# Antibody variants against a DUF2442 domain-containing protein

How can one antibody surface suit both oily and charged side chains lying close together? That was the problem posed by this site on a DUF2442 domain-containing protein from Chromatiaceae, where the strands carried aliphatic residues beside a lysine and an arginine. Nonpolar groups generally favor being hidden from water, whereas burying a charge is costly unless it finds a partner.

Target sequence: MNIPKVQSAIPQEGHFLVVLFSNGKRKKYDINRLTEREMFLPLQNPAFFRNVSVEPGGHAVSWNSEIDISEYELWQNGEEMP

Starting antibody Fv: VH: EVQLVQSGAEVKKPGSSVKVSCKASGGSFSYLEFSWVRQAPGQGLEWMGVIILIIGLINYAQKFQGRVTITADESTSTAYMELSSLRSEDTAVYYCARSDPQASVFAFLYWGQGTLVTVSS VL: NFMLTQPHSVSESPGKTVTISCTRSSGSIGDNYVQWYQQRPGSAPTTVIYENSKRFSGVPDRFSGSIDSSSNSASLTISGLKTEDEADYYCQSITVEELIVVFGGGTKLTVL

Here is the predicted structure of the unmutated complex.
């Protein structure tokens, strides 16, 4: 029922994040699913993409004040670790 | 099958340090993660800390902050736990433990055989 | 920080069913996964139940785990008790804040 918060998010080669959630689950999230949307196009820049941080409280990861991804999106659309 | 094999028993004097190793084998897991758990004679299980190497996360139980250091060597698939300033109450069996990638990192599915550390004068 | 409270000991006859409780002192039991470990004397722990109710490989289906939000507790249930089930059992969960692991105090199961 409860969606876990983001504990850590680590950018990886191939434009995906490895996300650790507060319940100890891990998922990978493919950023390329978002770069079809205009607001996420800056993430195609590898240096910009790597400069990600977890927002206070773990409710999102963000790159700047306008570009973020919610814990809901990361949880619901993240893929199981291989 | 994943196996965790730990270094042998140690006898230490108060004030010294001990470093226990835990070598993982038989897995295809793409990154290292280990927890350390100890058990004093006749007592329960006590979690000490975790390392998750790919995420760069190391976290310790508050009781051990400042005395414990957990590291890992990816090239040998080996984790290490070092406990400093040993006291007699640190006499315990020390276990390493880990999970599978699809499970919670704290689902300790695989356990080492344990390493007895005895602290005595 | 929180505690997980287990009964110190439980006993039951072979073939019967026993339930071992694990009550969380603060925060919701349902917010984090609960694991259950079995430990025989002189041996390392082994995993029985993980993520509330999943049996680890090789664990018989007579072992089951459950969560009860109303009592803020988890339970390990062992049906068809066998003498080899005699062991110490530990529940385990985490704090939501900092990836801190907490074990219950353990329960000695005696099969008479």
């Amino acid at each position: 029922m409860n969606i876990p918060k983001v504990q850590s998010a680590i950018p990886q080669e191939g434009h995906f994040l490895v996300v650790l959630f507060s319940n100890g689950k891990r998922k990978k999230y493919d950023i390329n699913r978002l770069t079809e949307r205009e607001m996420f196009l800056p993430l195609q820049n590898p240096a910009f993409f790597r400069n990600v941080s977890v927002e206070p409280g773990g409710h999102a990861v963000s790159w700047n004040s306008e570009i973020d991804i919610s814990e809901y999106e990361l949880w619901q659309n993240g893929e199981e670790m291989p | 099958e994943v196996q965790l094999v730990q270094s042998g028993a140690e006898v230490k004097k108060p004030g010294s340090s001990v470093k226990v190793s835990c070598k993982a084998s038989g897995g295809s897991f793409s990154y290292l993660e280990f927890s350390w758990v100890r058990q004093a004679p006749g007592q329960g299980l006590e979690w000490m800390g975790v390392i998750i190497l790919i995420i760069g996360l190391i976290n310790y139980a508050q009781k051990f902050q400042g005395r414990v250091t957990i590291t890992a060597d990816e090239s040998t698939s080996t984790a290490y736990m070092e406990l400093s300033s040993l006291r007699s109450e640190d006499t315990a069996v020390y276990y390493c433990a880990r999970s599978d990638p699809q499970a919670s990192v704290f689902a300790f599915l695989y356990w080492g055989q344990g390493t007895l550390v005895t602290v005595s004068s | 920080n929180f505690m997980l409270t287990q009964p110190h000991s439980v006993s039951e006859s072979p073939g019967k069913t026993v339930t071992i409780s694990c009550t969380r002192s603060s925060g919701s039991i349902g917010d984090n996964y609960v694991q259950w470990y079995q430990q025989r004397p002189g041996s390392a722990p082994t995993t029985v139940i993980y993520e509330n109710s999943k049996r680890f490989s090789g664990v018989p289906d007579r072992f089951s785990g459950s969560i009860d939000s109303s009592s803020n507790s988890a339970s390990l249930t062992i049906s068809g008790l066998k003498t080899e089930d005699e062991a110490d059992y530990y529940c385990q969960s985490i704090t939501v804040e900092e990836l801190i692991v907490v074990f219950g105090g353990g329960t000695k199961l005696t099969v008479l």

Every structure and every effect on binding here was a computed prediction, plausible but never measured. The prefixes H: and L: mark the antibody's heavy and light chains, and unprefixed residues belong to the target. Numbering runs sequentially along each chain and follows no antibody convention. Each round made one or more substitutions in the template, meaning the best design up to that point, and was judged against it.

Round 1. H:S99Q, in CDR-H3, left the modelled interface about as good as before. Serine had only grazed R26, and the longer glutamine did no more. Small rearrangements elsewhere, including new packing of H:Y31 on P82, brought no net benefit, so the starting design remained the template.

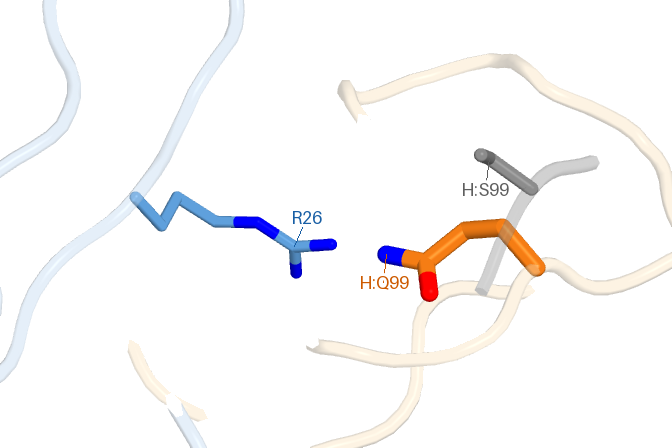
H:S99Q beside R26, with the old side chain in gray, the new one in orange and the target's residues in blue. Throughout, dashed lines are the polar contacts of just the one model drawn; the description keeps to bonds found in a majority of the models.

Round 2. With L:I94F, in CDR-L3, the antibody was predicted to bind more tightly, and this variant became the template. Isoleucine had packed against N23, whereas phenylalanine only brushed N23 and G24, so its own contacts did not explain the gain. Nearby L:V96 now packed against L20, suggesting that the ring helped indirectly by repositioning the loop.

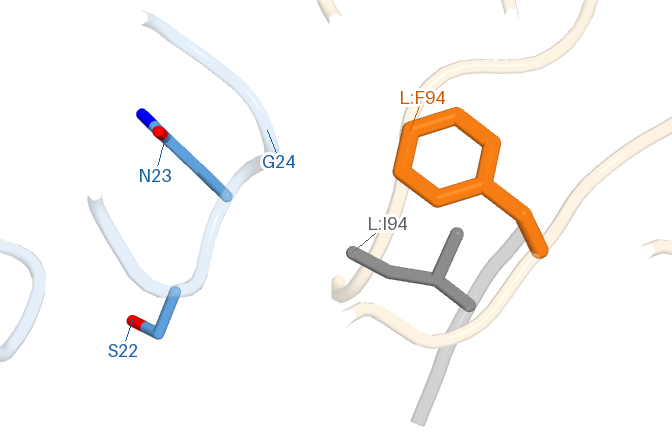
L:I94F with S22, N23 and G24 of the target.

Round 3. L:E97R made no appreciable difference to predicted binding and was not kept. Glutamate and arginine alike made only glancing contact with Q7. Tolerance of a full charge reversal suggested that this CDR-L3 side chain contributed little to the interface.

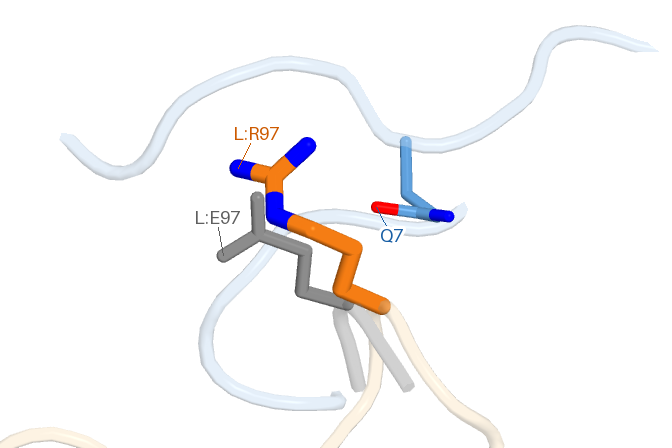
L:E97R near target residue Q7.

Round 4. H:Q102G was predicted neither to stabilize nor to destabilize the complex, and the template stood. Glycine gave up the hydrogen bond from glutamine to the M81 backbone but kept the one from its own backbone to K25. The side chain at this CDR-H3 position therefore seemed dispensable.

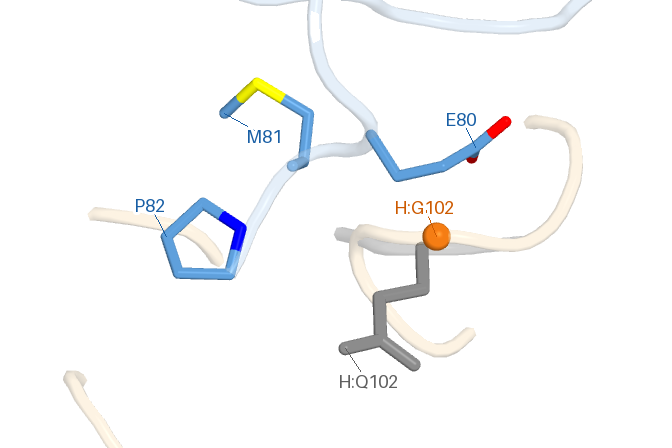
H:Q102G alongside E80, M81 and P82.

Round 5. Under H:S99Q + H:Q102D + H:V105N, the modelled interface deteriorated sharply, and the set was discarded. The variant could not be placed reliably on the target, so its contacts were unknown. In the template, H:V105 had packed against L20, G24 and R26 and shared a backbone-to-backbone hydrogen bond with G24. A polar asparagine might have suited that spot poorly, although the effects of the three CDR-H3 substitutions could not be separated.

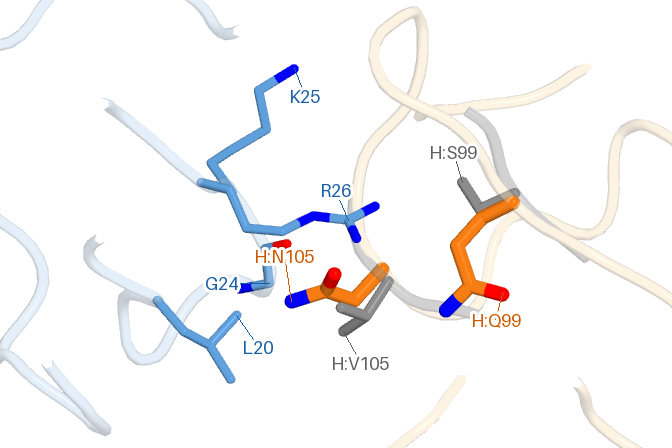
H:V105N and H:S99Q, laid onto the template's pose, with L20, G24, K25 and R26.

Round 6. L:Y33E + L:E51W + L:V96L was predicted to destabilize the complex greatly and was not carried forward. No trustworthy binding arrangement emerged. Previously, L:Y33 in CDR-L1 had rested against N23 and K25, L:E51 in CDR-L2 had formed a salt bridge with K25, and L:V96 had packed against Q7, L20 and S22. Replacing the lysine's acidic partner with bulky tryptophan was one plausible cause, but either accompanying change could have contributed.

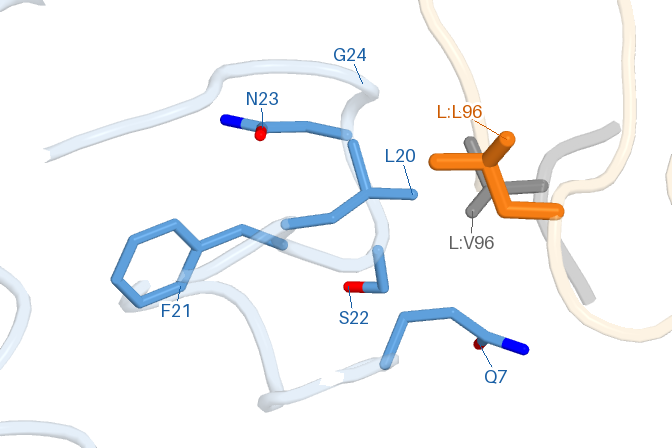
L:V96L with Q7 and the target segment from L20 to G24.

Round 7. H:I55F improved the modelled interface and entered the template. Isoleucine at this CDR-H2 position had packed only against I10, while phenylalanine spread across S8, I10, V18, V19, L20 and R26. The broad ring probably covered the largely nonpolar face of the strands more completely. Elsewhere, H:S99 gained a hydrogen bond to R26, and H:Q102 packed against E80.

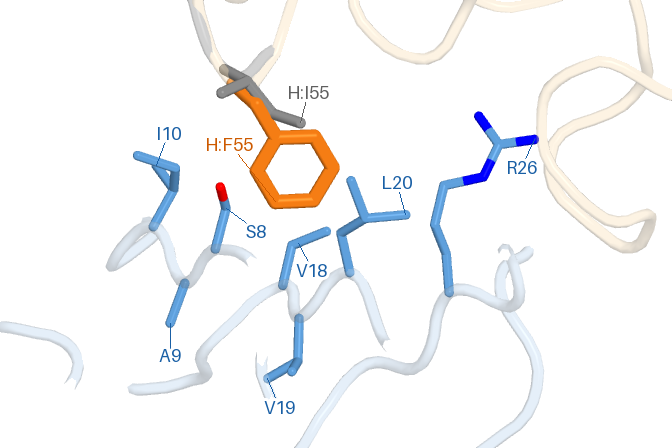
H:I55F among S8, I10, V18, V19, L20 and R26.

Round 8. Predicted binding held steady with H:P101Y, so proline stayed in CDR-H3. Tyrosine preserved the packing on M81 and also reached P82, but H:Y31 lost its own contact with P82. The H:S99 bond to R26 and the H:V105 contact with L20 also disappeared, while H:S104 bonded to the N23 backbone. Gains and losses may have cancelled.

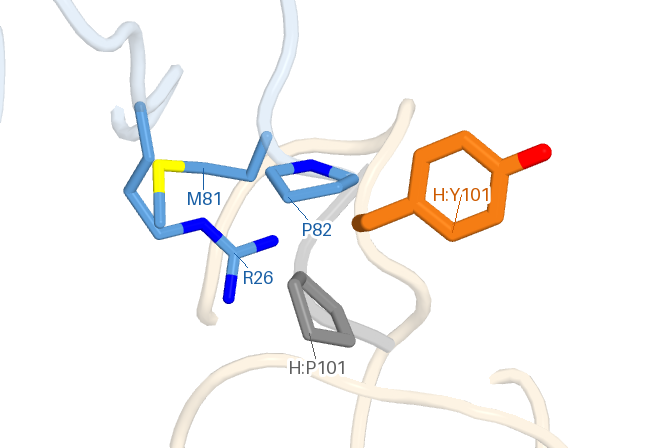
H:P101Y with R26, M81 and P82.

Round 9. The variant H:L57A + H:S99Q + L:V96S was predicted to bind more weakly and was set aside. Alanine lost the leucine's faint contacts with S8 and L20, and glutamine lost the hydrogen bond to R26. L:S96 formed hydrogen bonds to the backbone of S22 and G24 but no longer packed against Q7 or L20. The salt bridge from H:E33 to R26 vanished too. The new polar bonds apparently failed to offset these losses, though no single substitution could be blamed.

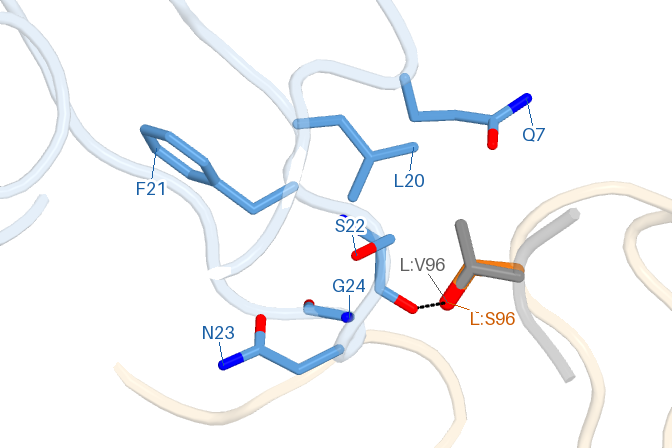
L:V96S beside Q7, L20, S22 and G24.

Round 10. H:I54L had little effect on the predicted stability of the complex and was not retained. This CDR-H2 residue traded packing on Q12 for packing on V18. As in round 8, the hydrogen bond from H:S99 to R26 was lost without a net penalty, suggesting that it was not essential.

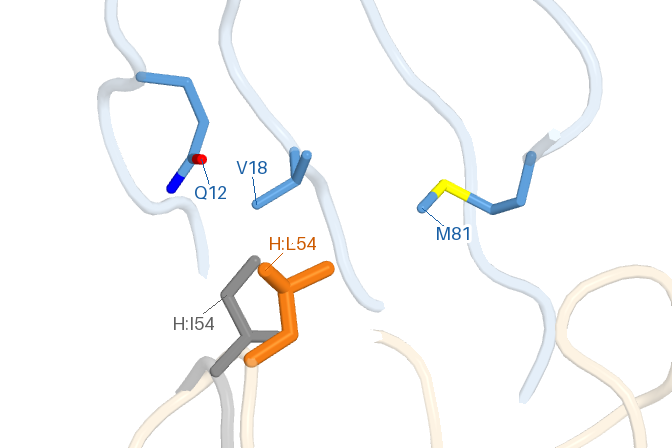
H:I54L near Q12, V18 and M81.

Round 11. After L:V96I, the modelled interface was neither better nor worse, and valine was kept. Isoleucine maintained the packing against Q7, L20 and S22 and extended it to G24. There seemed to be room for a slightly larger branched, nonpolar side chain, but no reward for it.

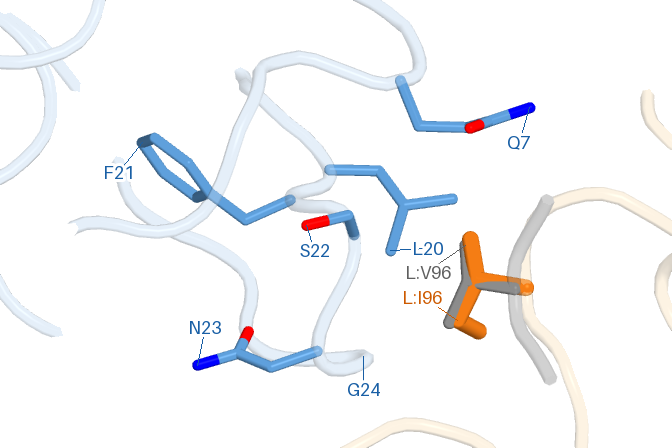
L:V96I with Q7, L20, S22 and G24.

Round 12. The modelled interface deteriorated with L:D31Y + L:Y33S + L:V96N, leaving the template unchanged. In CDR-L1, L:Y31 packed against N2 where aspartate had only skimmed N23, while L:S33 lost the tyrosine's contact with K25. L:N96 kept just a trace of contact with S22 and no longer packed on Q7 or L20. This echoed round 9 in suggesting a need for nonpolar packing from L:V96, but both rounds included other changes.

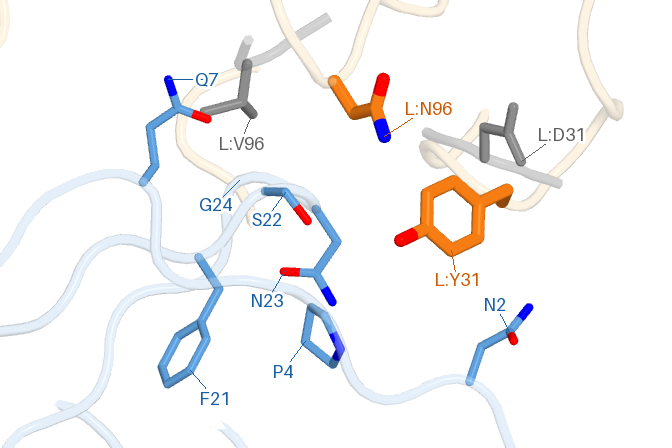
L:V96N and L:D31Y with N2, Q7, S22 and N23.

Round 13. H:E33D + H:I54V + H:A103E was predicted to stabilize the complex, and all three substitutions passed into the template. The shorter aspartate in CDR-H1 preserved the salt bridge to R26, and H:V54 packed on V18 where isoleucine had met Q12. In CDR-H3, H:E103 kept alanine's backbone hydrogen bond to R26 and added a salt bridge to K25, although H:Q102 lost its backbone bond to that lysine. Better charge pairing was a reasonable explanation, but none of these substitutions was tested alone.

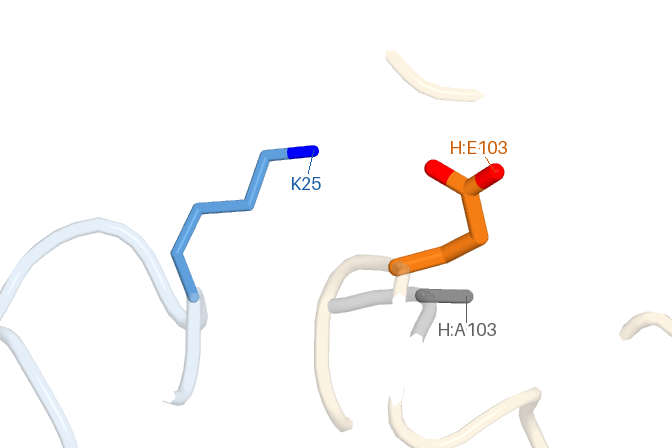
H:A103E next to target residue K25.

Round 14. With H:Y31V + H:V54T + L:Y33F, the antibody was predicted to bind more weakly, and the set was dropped. In CDR-H1, tyrosine had spanned M81 and P82, whereas valine reached only M81. Threonine still packed on V18 but brought a hydroxyl to that nonpolar contact. L:F33 retained the packing on N23 and added K25. Reduced coverage of the target's C-terminal end or added polarity near V18 might have accounted for the decline.

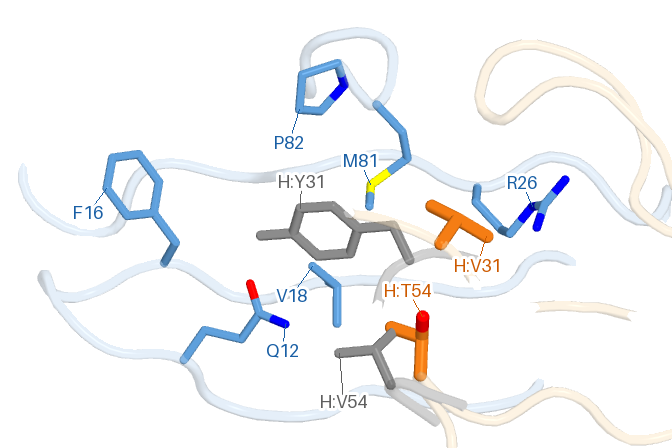
H:Y31V and H:V54T with Q12, V18, M81 and P82.

Round 15. L:E51D left predicted affinity essentially unchanged and was not adopted. Aspartate formed a salt bridge with K25 just as glutamate had, so either length of acidic side chain appeared adequate. New hydrogen bonds from H:S104 to K25 and from the L:E97 backbone to Q7 gave no evident advantage.

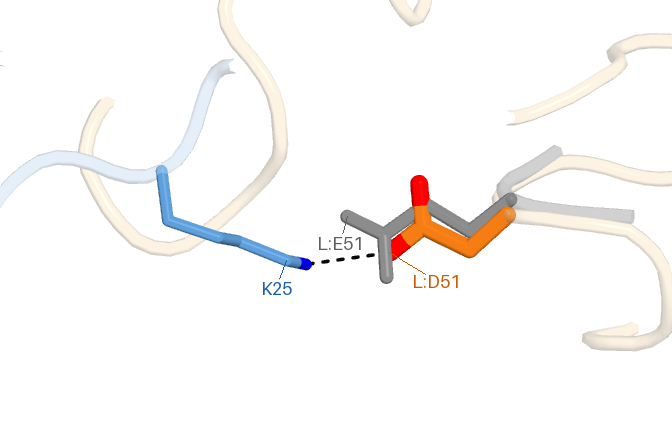
L:E51D beside target residue K25.

Round 16. H:V105E was predicted to destabilize the complex severely, and valine remained in the template. Glutamate still packed against G24 and R26 and even gained a salt bridge with R26. However, the packing on L20 and the backbone-to-backbone hydrogen bond with G24 were lost, as was the H:P101 contact with M81. Here the damage traced to a single substitution, which also strengthened the suspicion about H:V105N in round 5. The ion pair probably could not repay the cost of drawing a carboxylate out of water and disturbing the backbone pairing.

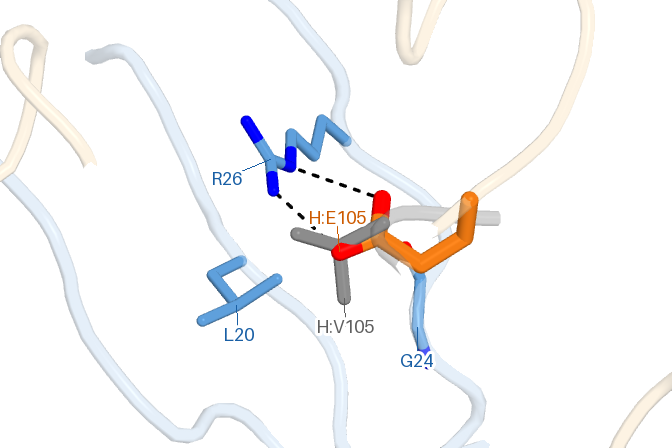
H:V105E among L20, G24 and R26.

Round 17. The modelled interface fared about the same with L:Y33W, so tyrosine stayed. Tryptophan retained the packing against N23 and also reached K25. The position evidently accepted a larger aromatic ring without benefiting from it.

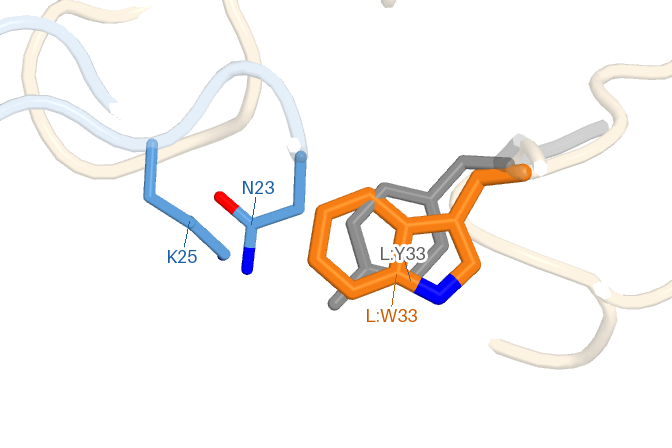
L:Y33W alongside N23 and K25.

Round 18. H:S104V produced no clear shift in predicted binding and was not taken up. Serine had lightly touched the stretch from N23 to R26, whereas valine packed against G24. The salt bridge between H:E103 and K25 disappeared. Either the new packing compensated, or that bridge mattered less than round 13 might have suggested.

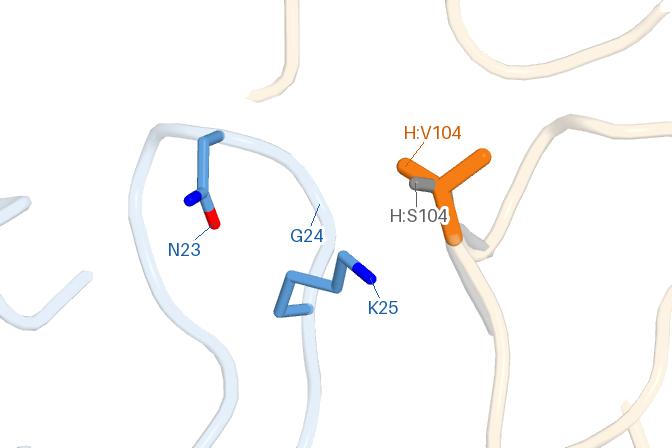
H:S104V with N23, G24 and K25.

The best design overall was the template established in round 13, carrying H:E33D + H:I54V + H:I55F + H:A103E + L:I94F. It was predicted to bind far more tightly than the starting antibody, and its interface was modelled with confidence.

Final sequence: VH: EVQLVQSGAEVKKPGSSVKVSCKASGGSFSYLDFSWVRQAPGQGLEWMGVIILVFGLINYAQKFQGRVTITADESTSTAYMELSSLRSEDTAVYYCARSDPQESVFAFLYWGQGTLVTVSS VL: NFMLTQPHSVSESPGKTVTISCTRSSGSIGDNYVQWYQQRPGSAPTTVIYENSKRFSGVPDRFSGSIDSSSNSASLTISGLKTEDEADYYCQSFTVEELIVVFGGGTKLTVL

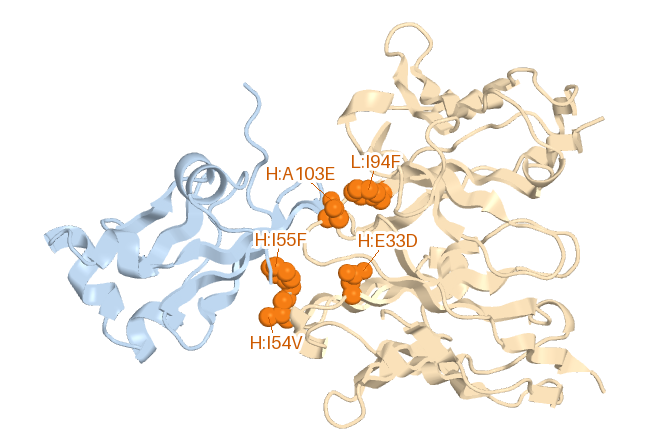
The whole final complex, with the target in pale blue, the antibody in pale orange and side chains that differ from the start as orange spheres.

Taken together, the predictions favored nonpolar coverage of the strand surface around I10, V18 and L20. The clearest evidence supported an aromatic ring at H:F55 and a compact hydrophobic residue at H:V105, with its backbone paired to G24. Phenylalanine at L:F94 helped, perhaps indirectly. Aliphatic side chains suited H:V54 and L:V96, and the ring of H:Y31 covered M81 and P82, though the case against alternatives at these three positions came only from combined substitutions.

Beside that packing, the favored designs supplied acidic partners for the basic residues: H:D33 for R26, and L:E51 and H:E103 for K25. The CDR-H3 backbone added hydrogen bonds to R26, while L:E97, H:P101, H:Q102 and H:S104 each tolerated a quite different side chain. The predictions argued most strongly against putting a charge at H:V105, even one that gained a salt bridge. More tentatively, they disfavored polar replacements for H:V54, H:V105 or L:V96, removal of the ring at H:Y31 or L:Y33, and loss of the acid at L:E51.